# Mutating a minibinder against an antibiotic biosynthesis monooxygenase

The target is an antibiotic biosynthesis monooxygenase from Alphaproteobacteria.

Target sequence: MYIAMNRFKVIKGMEAEFEEVWRNRPRNLHEMEGYVSFNLLKGATAEDHTLYSSHTVWQTQENFVAWTKSQQFRDSHKGAGDRKPMFLGHPNFEGFESVEGVG

Starting binder sequence: MLEMAKDFFEDFLDMVKRKIDELSDKEIFERFDYAFEEIFNPILSEEERKKLKKKLRKKLKKFIKKLRQ

This is the structural model for those sequences.
Amino acid sequence: MYIAMNRFKVIKGMEAEFEEVWRNRPRNLHEMEGYVSFNLLKGATAEDHTLYSSHTVWQTQENFVAWTKSQQFRDSHKGAGDRKPMFLGHPNFEGFESVEGVG
Amino acid sequence: MLEMAKDFFEDFLDMVKRKIDELSDKEIFERFDYAFEEIFNPILSEEERKKLKKKLRKKLKKFIKKLRQ
């Protein structure tokens, strides 16, 4: 399995707006080969931000890469410029492949 | 990748046209950097992002200048 996590330091006070953007985002992930699951995760709150992560599970890394080249991916990012910045810095992406026999 | 960058940039320029009188240049570039990193952070290396962002920011600067003439 391949797990894609994209982490955001959401500006304190903008949590609800950030979550609403993700709630309303057209993902259509069920149309993609190898899709397993998606969740938006809320993490710890620091002085100036709350940590969030998208958490997407794919059968293979190749399935993830194919998704990034799809119309579904492009559609999910339309209108991105219409929003004020809601996180500090830039996101931090981390991809993980499951270790055989552990889990 | 070329299609995603083209689609993103065209969509962003449409926003700029709609809001050119409401946003400062600084605000426009802040939105550009924010949206760019959200989209491309998971799919391009840091070096690729730096190169592409620099190219697109030059085009954006020229576009804004034209709109404000």
């Amino acid at each position: 399995m391949y797990i894609a996590m994209n982490r955001f330091k959401v500006i304190k006070g903008m949590e609800a707006e950030f979550e609403e953007v993700w709630r309303n985002r057209p993902r259509n992930l069920h149309e993609m080969e190898g899709y397993v699951s998606f969740n938006l995760l809320k993490g710890a709150t620091a002085e100036d931000h709350t940590l969030y992560s998208s958490h997407t599970v794919w059968q293979t890394q190749e399935n993830f890469v194919a998704w990034t080249k799809s119309q579904q991916f492009r559609d999910s990012h339309k209108g991105a410029g219409d929003r004020k910045p809601m996180f500090l810095g830039h996101p931090n992406f981390e991809g993980f492949e499951s270790v055989e026999g552990v889990g | 990748m070329l299609e995603m960058a083209k689609d993103f940039f065209e969509d962003f320029l449409d926003m700029v046209k709609r809001k050119i009188d409401e946003l400062s240049d600084k605000e426009i570039f802040e939105r550009f950097d924010y949206a760019f990193e959200e989209i491309f952070n998971p799919i391009l290396s840091e070096e690729e992002r730096k190169k592409l962002k620099k190219k697109l920011r030059k085009k954006l600067k020229k576009f804004i200048k034209k709109l404000r003439q």

All structures and binding effects described here were computed, and none was measured.

## Step 1: I43T

I43T lowered predicted affinity relative to the starting design, the first reference. The binder's Ile43, in the loop after helix 2, had packed against the target's Thr68 and Phe73. Threonine reached only Thr68, suggesting that this shorter, more polar side chain covered the aromatic ring less well. The mutation was discarded.

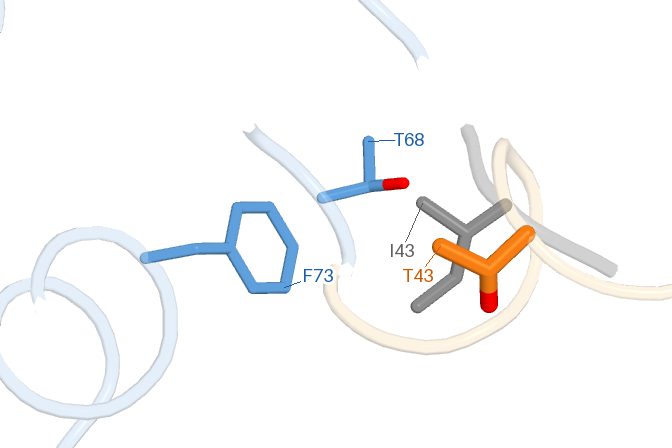
I43T beside the target's Thr68 and Phe73, with the old side chain gray, the new one orange and target residues blue. Here and below, any dashes link polar atoms that lie close in one sampled model; the text counts only contacts that most of the models share.

## Step 2: D11N+K19H

With D11N+K19H in helix 1, the modelled interaction got weaker. The binder's Asp11 had hydrogen-bonded to the backbone of target Gly79, whereas asparagine merely grazed target Lys78. Binder Lys19 had brushed target Asp82, and histidine found no lasting partner. The binder's Asn41 also stopped packing on target Pro91. Either mutation could have been responsible, and neither was kept.

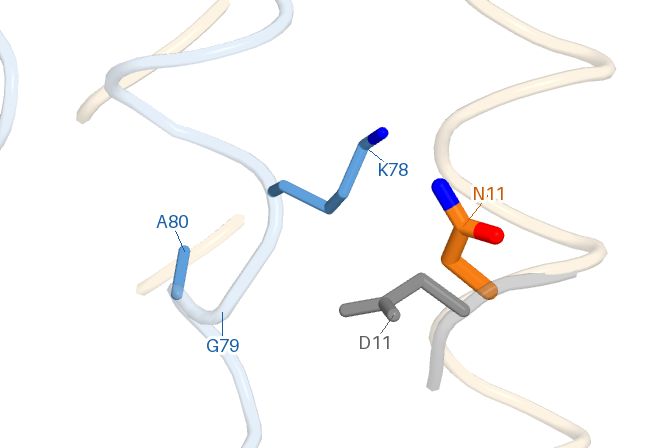
D11N with the target's Lys78, Gly79 and Ala80.

## Step 3: E37L+E38A

E37L+E38A made the design less likely to bind, by the model, and was dropped. On helix 2, Leu37 lay against target His90 as glutamate had. Alanine at 38, however, gave up salt bridges to target Arg25 and Arg83 and barely reached Phe87. The binder's Asn41 lost its packing on target Pro91 and its hydrogen bond to the Phe93 backbone. Removing an acid from between arginines was a plausible cause, although the mutations were not separated.

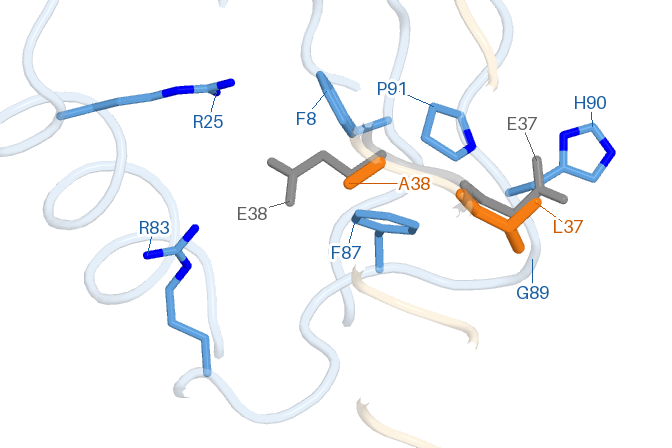
E37L+E38A near the target's Arg25, Arg83, Phe87 and His90.

## Step 4: R31Y+P42I

Predicted affinity was about the same after R31Y+P42I. The binder's Arg31, on helix 2, had hydrogen-bonded to the backbone of target Gly81 and Asp82; tyrosine instead lay along Asp82 through Pro85. In the binder's loop, Ile42 kept proline's contact with target Phe93 and added Asn6, Phe64 and Phe73, while neighboring Asn41 lost its hydrogen bond to target Pro91. New packing may have offset the lost polar contacts. The reference stayed unchanged.

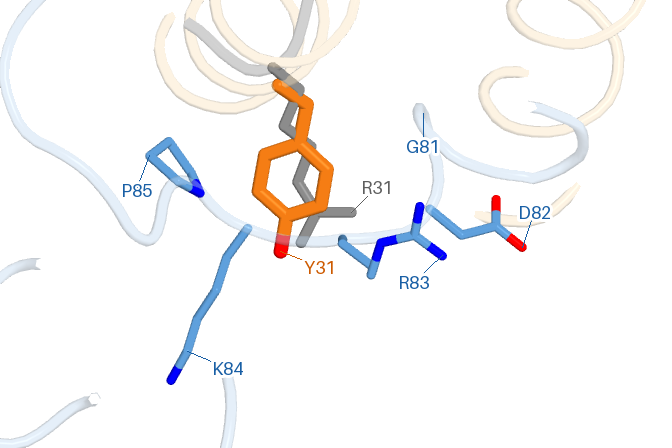
R31Y alongside target residues Gly81 through Pro85.

## Step 5: M15Y+I43T

M15Y+I43T left the design far less likely to bind, by the model, and was rejected. The binder's Met15, on helix 1, had rested on target Gly81 and Asp82, and Ile43 on target Thr68 and Phe73. The mutant could not be placed reliably, so its contacts were unknown. Since I43T alone had cost less, a rigid tyrosine may have fitted poorly where flexible methionine lay, at least in this combination.

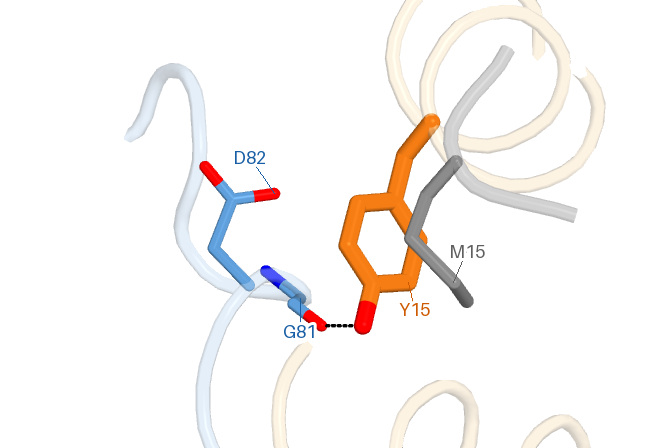
M15Y with the target's Gly81 and Asp82.

## Step 6: F12Y+E38Q

The modelled interaction weakened with F12Y+E38Q. Tyr12, on helix 1, packed on target Gly81 just as phenylalanine had. Gln38 still touched target Phe87 but lacked the charge to form salt bridges with Arg25 and Arg83. The binder's Tyr34 also lost its packing on target Met86. This again pointed toward the acid at 38, without excluding a cost from the new hydroxyl at 12. Both mutations were set aside.

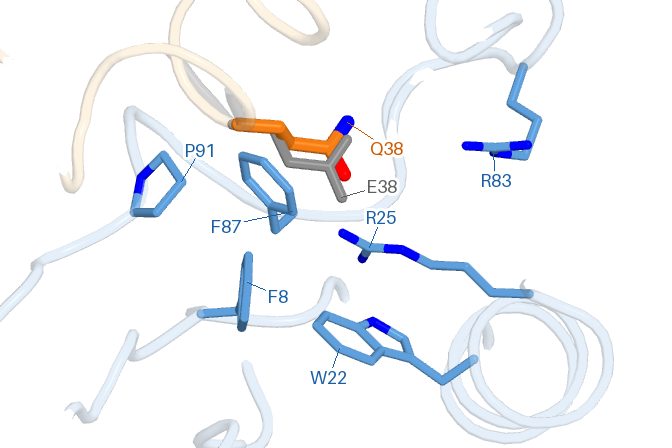
E38Q among target residues including Arg25, Arg83 and Phe87.

## Step 7: D7K

Reversing a charge on helix 1 with D7K gave lower predicted affinity. The binder's Asp7 had both packed against target Arg74 and formed a salt bridge with it. Lysine made no stable contact, as might be expected of a positive side chain facing arginine. Farther away, binder Tyr34 lost its hydrogen bond to the target's Met86 backbone. Asp7 was retained.

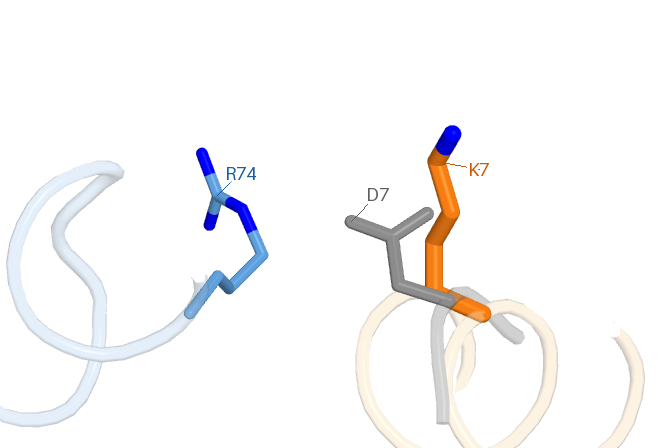
D7K beside the target's Arg74.

## Step 8: R31Q

R31Q left the modelled interaction essentially unchanged. Glutamine kept the hydrogen bond to the target's Gly81 backbone, lost the one to Asp82 and packed on Arg83. Meanwhile, binder Lys19 formed a salt bridge with target Asp82, and binder Met15 slipped off target Gly81. Position 31 apparently did not require a positive charge, but the mutation offered no gain and was not adopted.

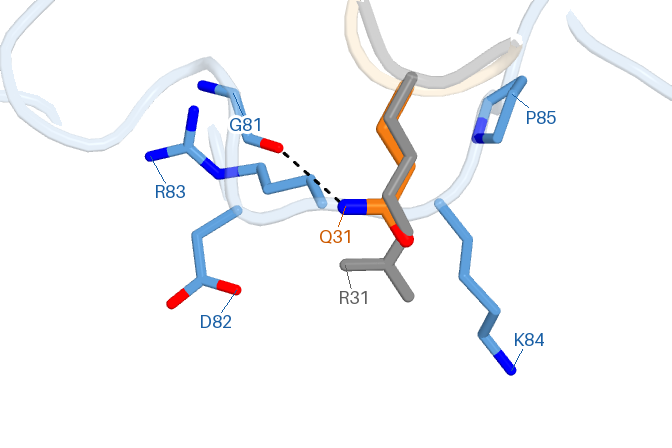
R31Q with the target's Gly81, Asp82 and Arg83.

## Step 9: E30V+Y34L

By the model, E30V+Y34L on helix 2 made binding less likely. Val30 packed on target Pro85, which glutamate had only skimmed. Leu34 kept tyrosine's contacts with target Pro85 and Phe87 and added His90, but lost both the packing and the backbone hydrogen bond at Met86. The binder's Asn41 shifted its packing from target Pro91 to Phe93. The new nonpolar contacts evidently did not compensate, and the pair was discarded.

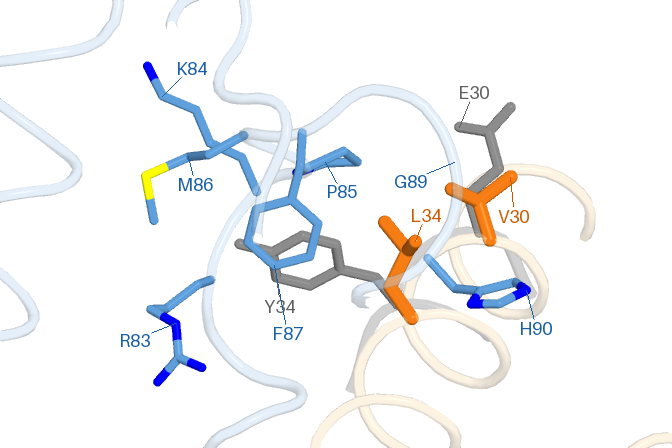
E30V+Y34L near the target's Pro85, Met86, Phe87 and His90.

## Step 10: K19I

Predicted affinity fell with K19I, so lysine stayed. The binder's Lys19 had only lightly touched target Asp82, and isoleucine had no persistent partner. Binder Ile43 also lost contact with target Phe73. Lysine may have supplied a loose attraction to Asp82, though so faint a contact explained the result only in part.

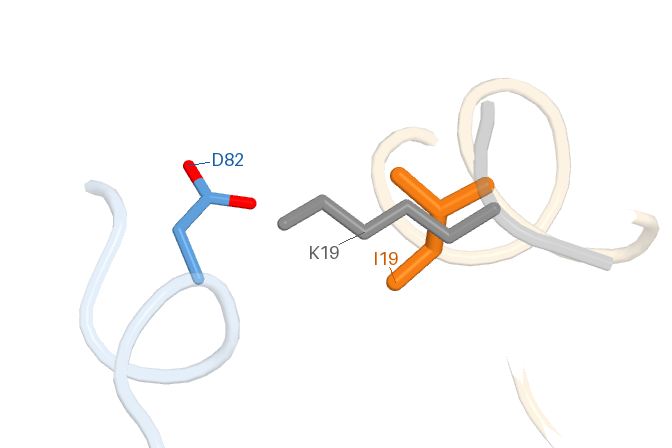
K19I near the target's Asp82.

## Step 11: M4T

M4T raised predicted affinity, and this design became the reference. Near the start of helix 1, threonine packed against target Phe73 and Arg74, the same partners methionine had used. The contacts therefore did not explain the gain. One possibility was that a compact side chain filled the site with less flexibility to lose on binding.

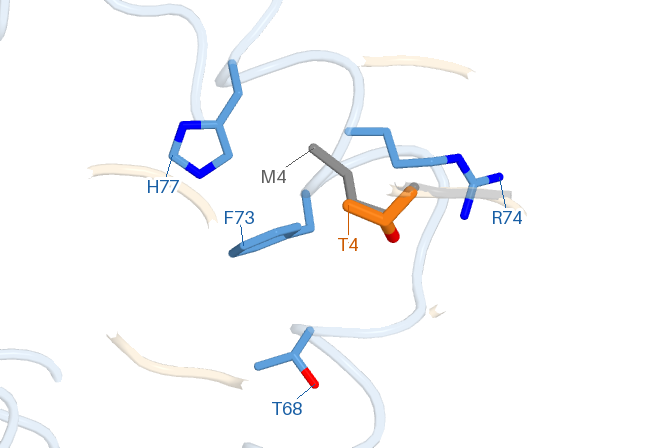
M4T against the target's Phe73 and Arg74.

## Step 12: N41V

The modelled interaction got stronger with N41V, which joined M4T in the reference. At the end of helix 2, the binder's Asn41 had packed on target Pro91 and hydrogen-bonded to the backbone of Pro91 and Phe93. Valine gave up those bonds and packed against His90, Pro91 and Phe93. This surface of rings seemed to suit a small hydrophobic group better than an amide, which must shed bound water to form its hydrogen bonds.

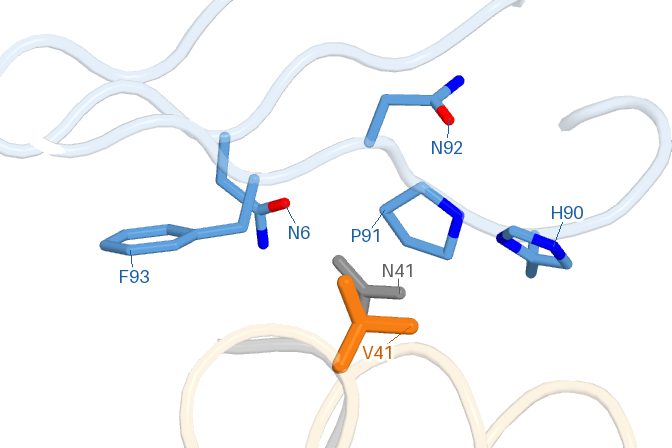
N41V against the target's His90, Pro91 and Phe93.

## Step 13: P42I

P42I on its own left the design about as likely to bind, by the model. Isoleucine extended proline's contact with target Phe93 to Phe64 and Phe73, and binder Glu3 gained packing on target Arg74. However, binder Val41 came away from target His90. As in step 4, broader packing at 42 brought no net benefit, so proline remained.

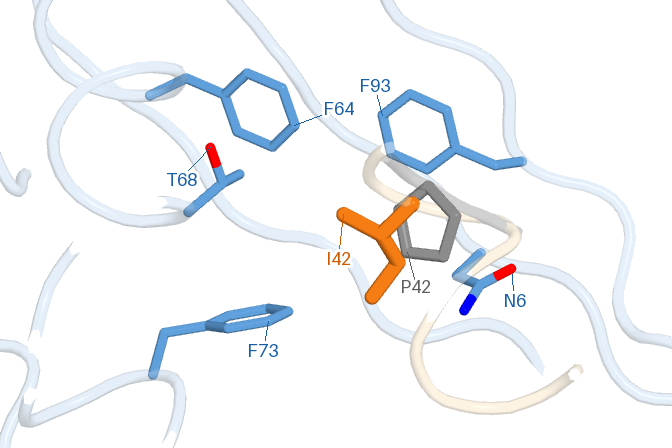
P42I among the target's Phe64, Phe73 and Phe93.

## Step 14: R49Y

R49Y sharply lowered predicted affinity and was rejected. The binder's Arg49, on helix 3, had barely reached target His90, and tyrosine made no steady contact. Binder Val41 lost its packing on both His90 and Phe93 of the target. The direct contact seemed too slight to explain so large a drop, suggesting that Arg49 helped position the end of helix 2.

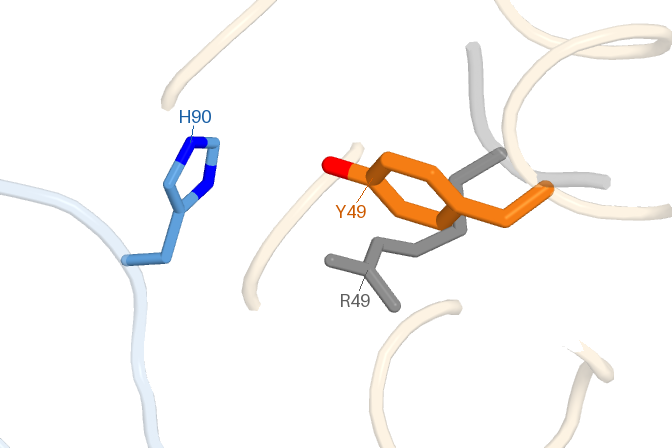
R49Y near the target's His90.

## Step 15: Y34L

With Y34L alone, the modelled interaction became much weaker. Leucine still packed on target Pro85 and Phe87 but lost tyrosine's packing and hydrogen bond at Met86. Other helix 2 residues were disturbed too: Glu38 lost target Phe87, and Val41 lost target His90. Leucine may have changed how the helix sat against this target loop. The mutation was not kept.

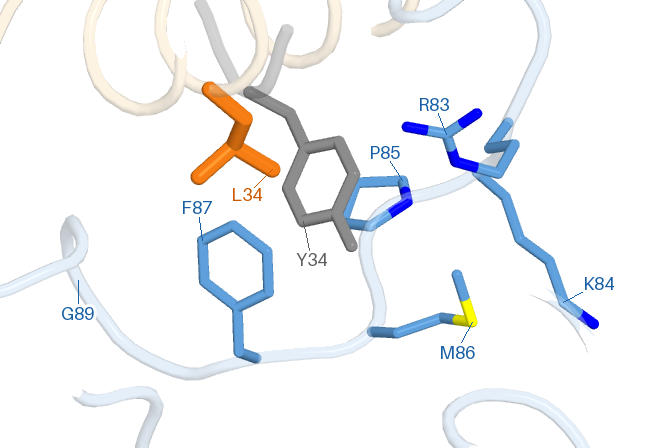
Y34L beside the target's Pro85, Met86 and Phe87.

## Step 16: Y34S+E37S

Y34S+E37S made the design more likely to bind, by the model, and both mutations entered the reference. Of tyrosine's target partners, Ser34 kept only Pro85, while Ser37 touched His90 as glutamate had. Binder Arg31 gained packing on target Arg83 and binder Glu38 on target Phe8, although Val41 lost target Phe93.

The Met86 contacts were thus dispensable here, so their loss was unlikely to be the whole explanation for Y34L. Small side chains may have let helix 2 settle more favorably, but neither serine was tested alone.

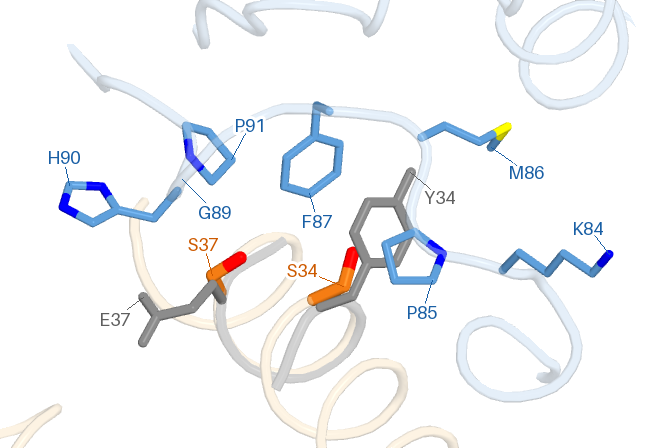
Y34S+E37S along the target loop containing Pro85 and His90.

## Step 17: P42F

Predicted affinity dropped with P42F, and proline was retained. Phenylalanine reached beyond target Phe93 to Asn6, Phe64, Trp67 and Phe73. Its binder neighbors lost contacts, Val41 with target His90 and Ile43 with target Thr68. Given that isoleucine had been tolerated, the larger ring probably crowded the site.

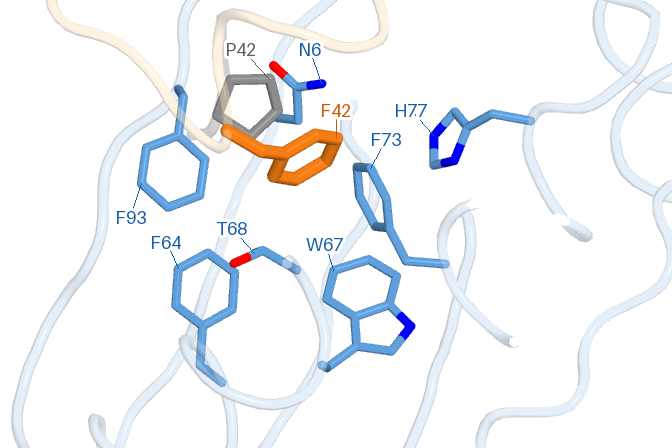
P42F among the target's Asn6, Phe64, Trp67, Phe73 and Phe93.

## Step 18: E38Q+P42A

E38Q+P42A weakened the modelled interaction and was discarded. In this reference, binder Glu38 had packed on target Phe8 and formed a salt bridge with Arg25; glutamine exchanged these for packing on Phe87. Ala42 kept proline's contact with target Phe93, and binder Val41 moved from target His90 to Phe93. The lost salt bridge echoed steps 3 and 6, though removing proline's rigidity could also have mattered.

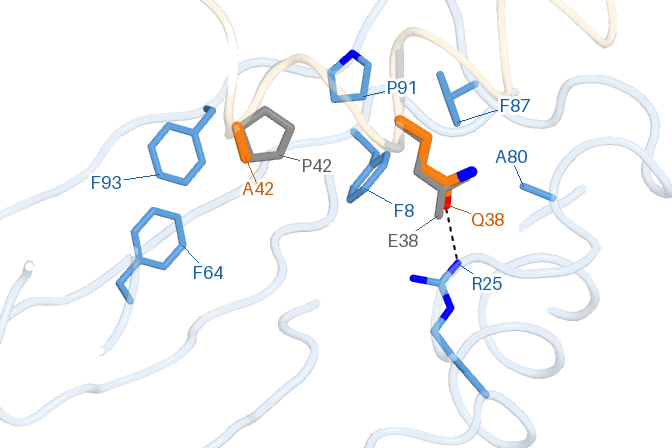
E38Q+P42A with the target's Phe8, Arg25, Phe87 and Phe93.

## Step 19: R31E

After R31E, the design was less likely to bind, by the model. Glutamate kept arginine's packing on target Arg83 and Lys84, but lost the backbone hydrogen bonds to Gly81 and Asp82 and brought a negative charge close to Asp82. Binder Lys19 bridged to that aspartate and Met15 left target Gly81, as had happened without penalty in R31Q. Repulsion and the missing hydrogen bond donor were therefore the likelier causes. Arg31 stayed.

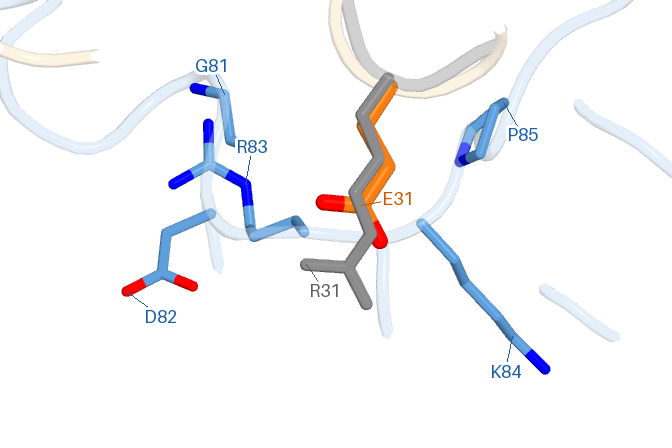
R31E beside the target's Gly81, Asp82, Arg83 and Lys84.

## The resulting design

The best design was the reference from step 16, carrying M4T+Y34S+E37S+N41V. Its interface was modelled with confidence, and its predicted affinity was far higher than that of the starting design.

Final binder sequence: MLETAKDFFEDFLDMVKRKIDELSDKEIFERFDSAFSEIFVPILSEEERKKLKKKLRKKLKKFIKKLRQ

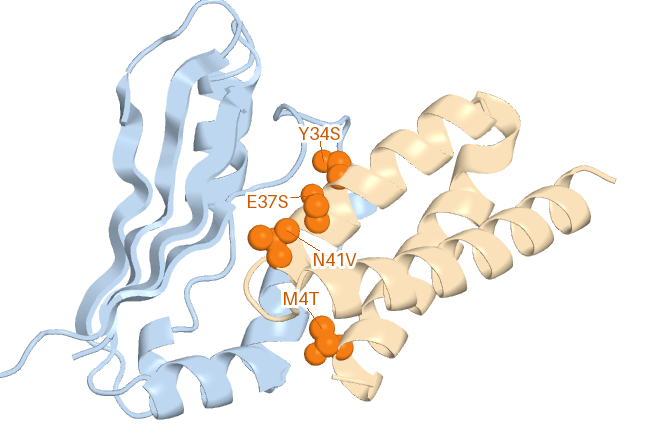
The final complex, with the target pale blue, the binder pale orange and side chains that differ from the start shown as orange spheres.

## What the predictions favored for this target

The predictions favored acidic binder residues opposite the target's arginines: Asp7, accompanied by Glu3, at Arg74, and Glu38 at Arg25. Every replacement of Glu38 lowered predicted affinity, though each came with another mutation. Around target Asp82, the preferred charge was reversed. Binder Arg18 formed a salt bridge there, Lys19 did better than isoleucine, and position 31 accepted arginine or glutamine but not glutamate. Binder Asp11, Phe12 and Met15 held the adjoining target segment from Gly79 to Asp82, although none was varied alone.

For packing, the model favored side chains of modest size. Binder Thr4 suited target Phe73 and Arg74, Val41 suited His90 and Pro91, and hydrophobic Ile43 covered Thr68 and Phe73. Proline or isoleucine served at 42, beside target Phe93, and serines at 34 and 37 were favored together against target Pro85 and His90.

The predictions argued against lysine at 7, leucine at 34, phenylalanine at 42, threonine at 43 and tyrosine in place of Arg49. Reaching more target residues was no guarantee of a stronger modelled interaction, particularly when neighboring binder residues lost their own contacts.